# Mutating a nanobody against an XRE family transcriptional regulator

Target, an XRE family transcriptional regulator from Nocardioides: MATPEHVLMSDAIFLSMSGEGRRLRERADVSVPEVAAAAGTDVLTLLRWETGQVLPSGSQSMDWARVVHVLRCREPASHDALDGSCPCS

Starting nanobody (both chains are numbered sequentially): QVQLVESGGGLVQPGGSLRLSCAASGSISDIYINGWYRQAPGKQRELVAHITREGVINYADSVKGRFTISRDNAKNTVYLQMNSLKPEDTAVYYCNEIPPEDDEDGNSLRIIGQSWGQGTQVTVSS

A model of the two together, with the target as the first chain:
Amino acid sequence: MATPEHVLMSDAIFLSMSGEGRRLRERADVSVPEVAAAAGTDVLTLLRWETGQVLPSGSQSMDWARVVHVLRCREPASHDALDGSCPCS
Amino acid sequence: QVQLVESGGGLVQPGGSLRLSCAASGSISDIYINGWYRQAPGKQRELVAHITREGVINYADSVKGRFTISRDNAKNTVYLQMNSLKPEDTAVYYCNEIPPEDDEDGNSLRIIGQSWGQGTQVTVSS
């Protein structure tokens, strides 16, 4: 079963509020414009989401929620540290 | 605006438990997100846990499996049950609320109406 959208959104909100969204992107060595394009949004909105200045919500932010989910799955520590599996999509 | 009062902190030995309470002066049933943060000396405030109105819960990795957030709408109180406490959990703990958004387009939430109390001190030491 795919991860429910409400869970993806809650995870994205948490990454936004904690500031971890920016650190996650930086660890993945991916640029702001690349993530903004993948998330279907502009650079300014992405920066605000990543720092918690504005929280993601609604359908337009769902693509960012999916992007950060994928980035978390790419990290070796997330596979080993949490549950031994990674539900990548 | 809503006033928030944290309580339940104290001195506890490693491996011990505490339950923090966040009592709100108004109804919490419409609040979109309730959260717990902590700040250790010399560190930035960090998000520990949040719970949405729909009941979706997230924890920081450092507390996952040991802490449990919950809401009691009838008592207008949010709880943080902390088990298996470690010295690195020593901090002042704060709660906050994010009210419902006005933006019907669904693009982004704004953080409006944050309430930060004095916090409650949790000290984990032998």

All structures and binding effects described here were computed, and none was measured.

## Step 1: N107D + L109A

With N107D + L109A in CDR3, the nanobody scored about level with the starting design. The pair added a negative charge and shortened a hydrophobic side chain, but neither version could be placed reliably on the target, so no contacts could be compared. The starting sequence remained the working design.

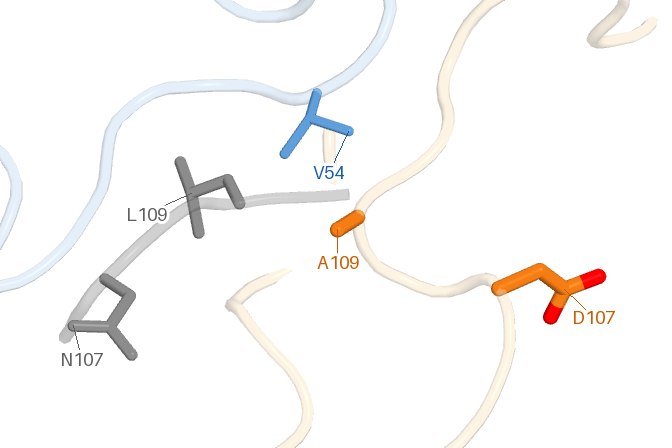
N107D + L109A near target V54, with the old binder laid onto the new pose, old side chains in gray, new ones in orange and target residues in blue. These views use one predicted model apiece and draw its polar contacts as dashes; the description keeps to bonds found in a majority of the models.

## Step 2: E54D + I98V + I112L

E54D in CDR2, with I98V + I112L in CDR3, was predicted to destabilize the complex. Each mutation preserved the chemical class of its side chain. The binding geometry stayed uncertain and offered no explanation, and the set was dropped.

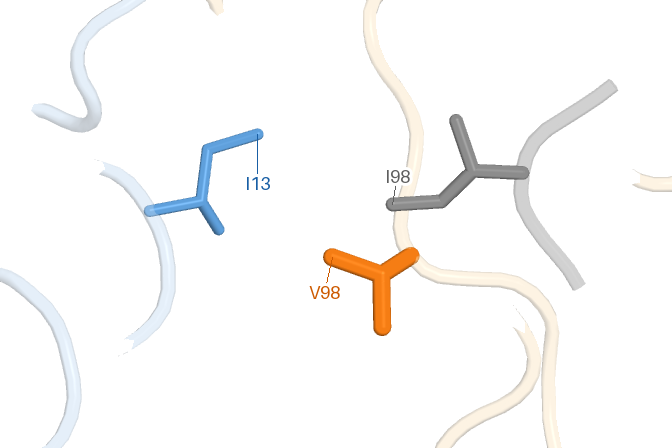
I98V near target I13, with the old binder laid onto the new pose.

## Step 3: G106P + N107K

G106P + N107K gave a predicted loss and was discarded. Proline restricts a backbone that glycine leaves flexible, and lysine adds positive charge, but without a dependable model of the complex neither CDR3 change could be blamed.

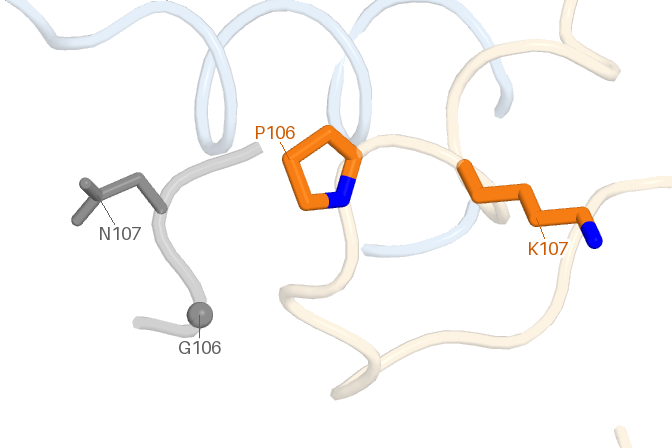
G106P + N107K, with the old binder laid onto the new pose and no target residue close enough to draw.

## Step 4: N58H + I98L

The variant carrying N58H + I98L scored below the working design. It placed an imidazole ring in CDR2 and moved a side-chain branch in CDR3. Its position on the target was again unresolved, leaving the cause unknown, and it was not kept.

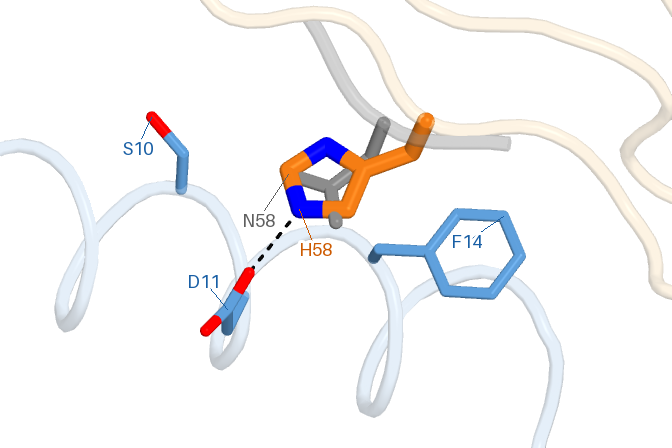
N58H with target S10, D11 and F14.

## Step 5: I98N + S108I

I98N + S108I was predicted to destabilize the complex. One CDR3 position became polar and another hydrophobic, with no trustworthy contacts to interpret. Every replacement of binder I98 so far had accompanied a loss, though always alongside other mutations. The starting sequence was retained.

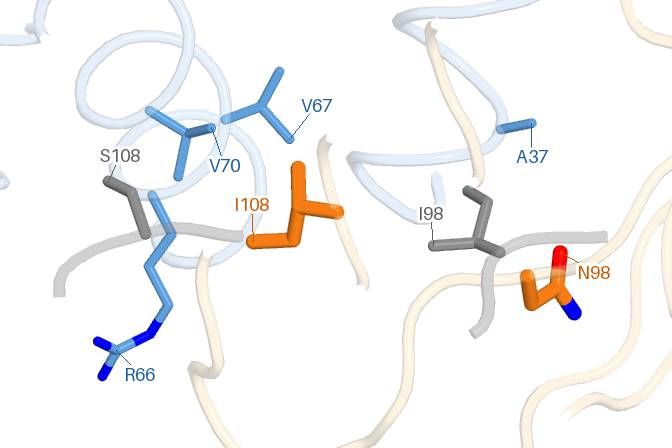
I98N + S108I with target A37, R66, V67 and V70, the old binder laid onto the new pose.

## Step 6: I33V + T52I + I57T

I33V in CDR1, with T52I + I57T in CDR2, produced a large predicted gain. The nanobody now had a well-defined position against a helical stretch of the target. Binder V33 rested on target M17 and binder I52 on target S10, while binder T57 only grazed S10.

Valine is a compact nonpolar partner for methionine, and replacing threonine with isoleucine removes a hydroxyl that can be costly to bury. Together these changes may have let the loops fit the helix, although their contributions could not be separated. All three entered the working design.

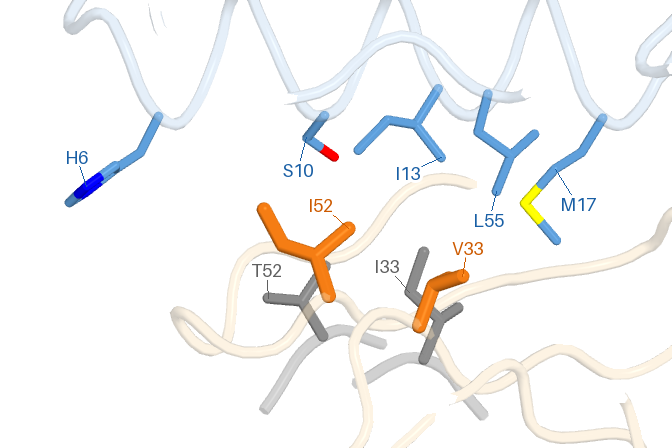
I33V + T52I with target H6, S10, I13, M17 and L55.

## Step 7: N58G + E104S

With N58G + E104S, the modelled interface improved. In CDR2, N58 had hydrogen-bonded to target S10 and D11 and lain against F14, whereas glycine kept only a faint contact with F14. CDR3 position 104 had no persistent target contact before or after.

The contacts therefore did not explain the gain. Glycine may have given the helix more room, or removing the glutamate may have helped indirectly. Hydrogen bonds at an interface are not automatically worth keeping, since they replace bonds to water. Both mutations were carried forward.

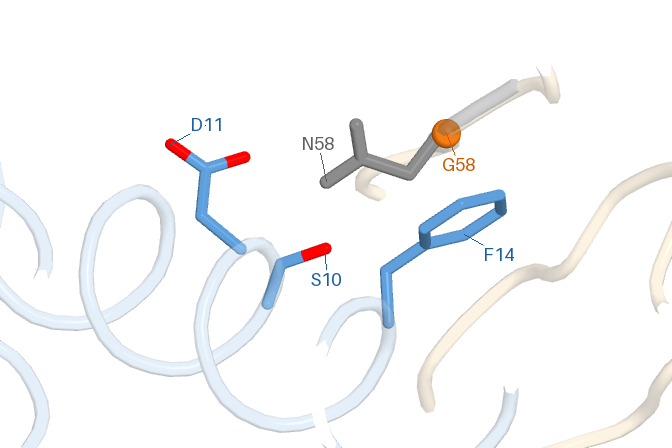
N58G with target S10, D11 and F14.

## Step 8: H50N + G58A

The CDR2 pair H50N + G58A scored below the working design. Binder H50 had hydrogen-bonded to both the side chain and the backbone of target S10, while fitting against S10, I13, F14 and M17. Asparagine retained only the F14 and M17 contacts, and binder V33 lost touch with target I13.

Binder A58 sat more firmly on target F14, and binder I111 reached target Q53 and V54, but these additions evidently did not compensate. Losing histidine's combination of ring surface and hydrogen bonding was a plausible cause. The pair was dropped.

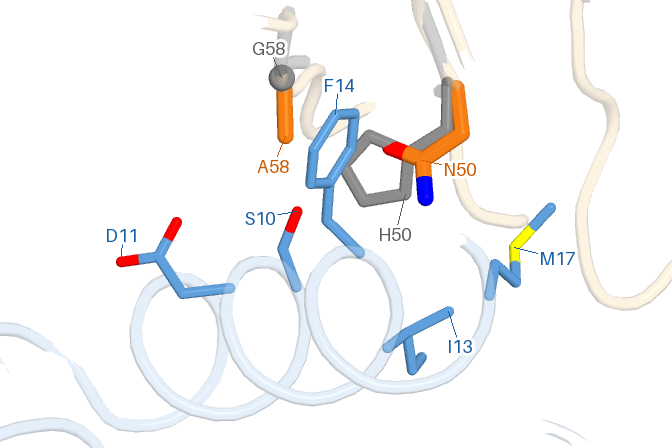
H50N + G58A with target S10, D11, I13, F14 and M17.

## Step 9: G35K + Y59M + L109F

G35K + Y59M + L109F was predicted to destabilize the complex greatly. In CDR1, K35 pressed against target M17, which glycine had only brushed. In CDR2, M59 was as marginal to target F14 as tyrosine had been. In CDR3, F109 skimmed target V54, L55 and S57, where leucine had skimmed L55 alone.

Meanwhile, binder H50 lost its packing with target S10 and I13. A long side chain at position 35 may have crowded this region, though the mutations were not tested separately. None was kept.

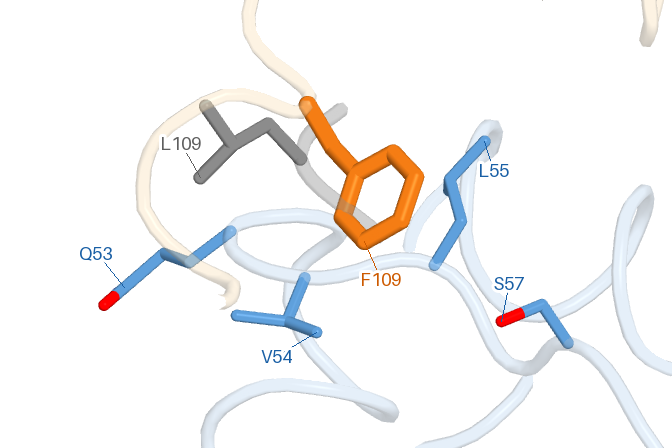
L109F with target Q53, V54, L55 and S57.

## Step 10: L109Y + R110P

L109Y + R110P in CDR3 left the predicted stability essentially unchanged. Binder R110 had hydrogen-bonded to the backbone of target M17 and lain along M17, G52 and L55. Proline instead met target Q53 and V54, while tyrosine at 109 lost leucine's light contact with L55. The arginine's contacts thus appeared replaceable, but the working design stayed as it was.

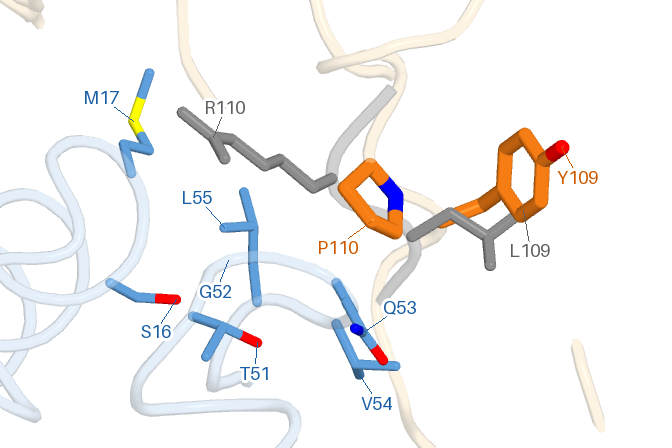
L109Y + R110P with target S16, M17, T51, G52, Q53, V54 and L55.

## Step 11: H50W + G106S

With H50W + G106S, the modelled interface deteriorated sharply, and the nanobody could no longer be placed with confidence. Binder H50 had been closely fitted to the target helix, whereas G106 had only brushed target S57 and G58. Tryptophan's larger ring system may not have fitted the histidine's space, although a contribution from serine could not be excluded. The pair was rejected.

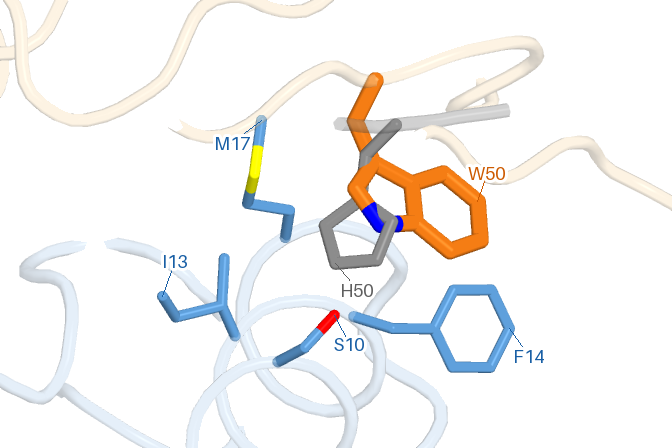
H50W with target S10, I13, F14 and M17.

## Step 12: H50L + G106H

H50L + G106H gave a large predicted loss. Leucine preserved contact with target I13, F14 and M17 but could not hydrogen-bond to S10, and binder I52 also slipped off S10. Binder H106 made no lasting target contact, while binder I111 gained one with target M17.

Hydrophobic packing alone seemed insufficient at position 50. Together with the asparagine and tryptophan variants, this suggested a need for both histidine's shape and its polar atoms, although each variant carried another mutation. The working design kept H50 and G106.

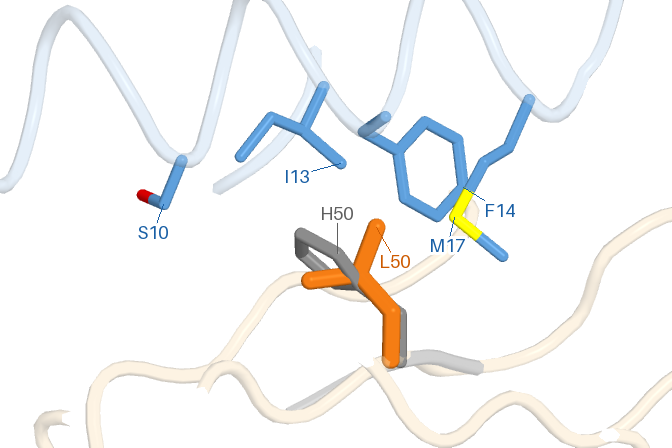
H50L with target S10, I13, F14 and M17.

## Step 13: G35L + G106A

The G35L + G106A variant scored far below the working design. Binder L35 leaned on target M17, and A106 lightly touched target Q60 in place of S57 and G58. Elsewhere, binder Y32 lost its hydrogen bond to the backbone of target P56, V33 lost contact with target M17, and H50 no longer packed against target S10.

As with lysine, added bulk at position 35 made a contact of its own while neighboring ones disappeared. This suggested crowding regardless of charge, and the pair was discarded.

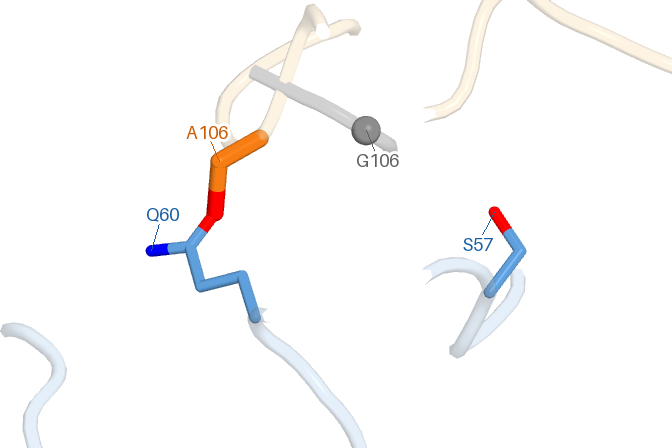
G106A with target S57 and Q60.

## Step 14: V56I + S108F

V56I + S108F scored about the same as the working design. In CDR2, isoleucine covered target H6, V7 and S10 just as valine had. In CDR3, phenylalanine settled on target V54, replacing serine's glancing contacts with V54, L55 and S57, and binder I111 gained contact with target M17. The extra hydrophobic bulk seemed tolerated but brought no predicted benefit, and it was not adopted.

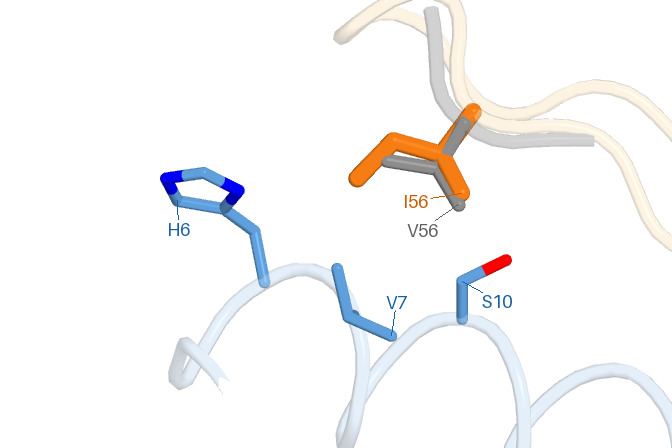
V56I with target H6, V7 and S10.

## Step 15: G58R + G106P

G58R + G106P was predicted to destabilize the complex severely. Binder R58 formed a salt bridge with target D11 and extended glycine's slight contact with F14, while P106 lost the light contacts of G106. Binder H50, however, lost both its packing against target S10 and its hydrogen bond to that residue's backbone.

The salt bridge may have come at the expense of a better fit nearby, or proline may have constrained CDR3 unfavorably. Neither mutation was kept.

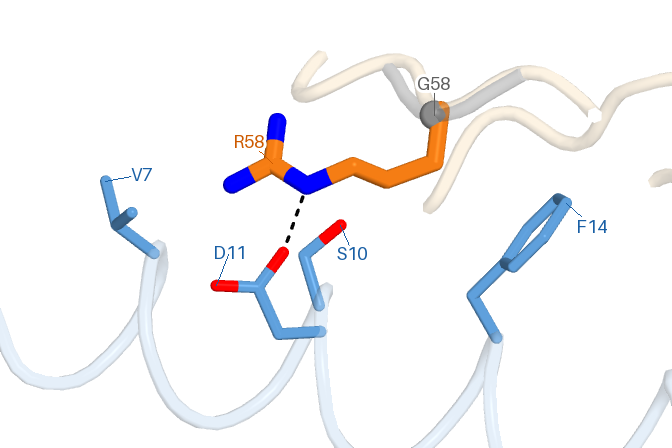
G58R with target V7, S10, D11 and F14.

## Step 16: G58F + D105G

G58F + D105G led to a large predicted loss, and the complex no longer had a reliable geometry. Binder D105 had made no steady target contact, whereas G58 had lain beside target F14. An aromatic ring might be expected to pair with F14, but the result was consistent with limited room at position 58. An effect of the added CDR3 flexibility also remained possible. The pair was dropped.

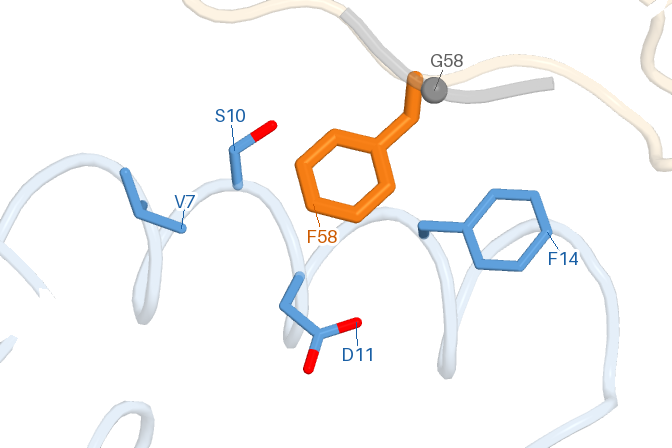
G58F with target V7, S10, D11 and F14.

## Step 17: D102L + R110T

With D102L + R110T in CDR3, the modelled interface improved. Binder L102 grazed target S57, where aspartate had made no steady contact. Threonine at 110 gave up all of arginine's contacts with target M17, G52 and L55, while binder I111 came to rest on target Q53.

These contacts explained the gain only in part. Removing two charged side chains may have let the loop settle more favorably against the target, and step 10 had already suggested that R110 was dispensable. Both mutations were kept.

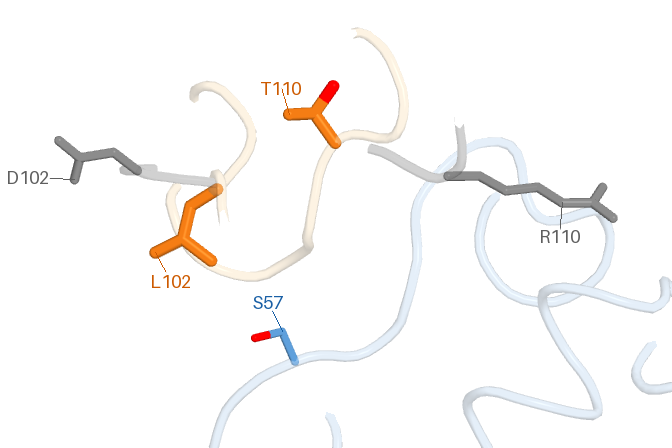
D102L + R110T near target S57, with the old binder laid onto the new pose.

## What this target wants from a binder

The best design carried I33V + T52I + I57T + N58G + D102L + E104S + R110T. It scored far above the starting nanobody and had a confidently modelled interface.

Final sequence: QVQLVESGGGLVQPGGSLRLSCAASGSISDIYVNGWYRQAPGKQRELVAHIIREGVTGYADSVKGRFTISRDNAKNTVYLQMNSLKPEDTAVYYCNEIPPELDSDGNSLTIIGQSWGQGTQVTVSS

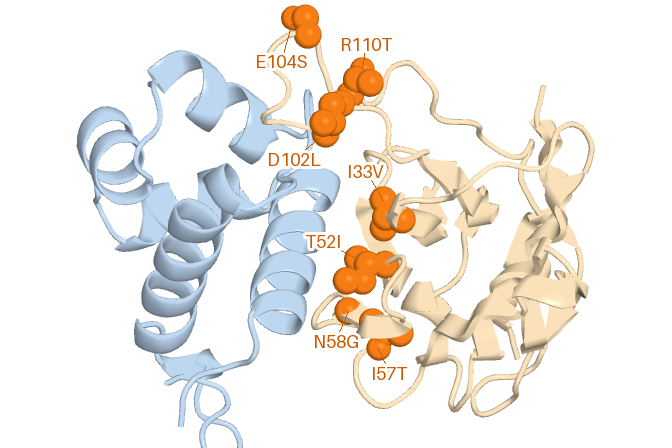
The whole final complex, with the target in pale blue, the binder in pale orange and side chains that differ from the start as orange spheres.

The predictions favor a close, largely hydrophobic fit to the target's helical surface at S10, I13, F14 and M17. Histidine at binder position 50 touched all of these and hydrogen-bonded to S10. Around it, the favored side chains were aliphatic: V33 against target I13 and M17, I52 against S10 and I13, and valine or isoleucine at 56 against H6, V7 and S10. Framework residues Y37 and L47, never varied, completed the cover over target M17, with L47 also reaching F14 and S18.

A second patch centered on target loop residues Q53 to S57. Binder Y32 bridged the two patches, contacting target I13, L55 and S57 and hydrogen-bonding to the P56 backbone. Binder I98, L109 and I111 gathered around target L55, with L109 adding a backbone-to-backbone hydrogen bond. Binder S108 hydrogen-bonded to target W49, and N107 lay against target Q60. Here the predictions favor nonpolar contacts and uncharged residues at 102 and 110, with some latitude at 108 to 110. Binder K64 remained near the like-charged target R72, a possible repulsion that went untested.

The predictions disfavor replacing H50 or adding side chains at binder glycines 35 and 58, even when a new contact or salt bridge results. Every replacement of G106 also accompanied a predicted loss. Because all mutations were made in groups, these preferences are inferences from recurring patterns rather than isolated effects.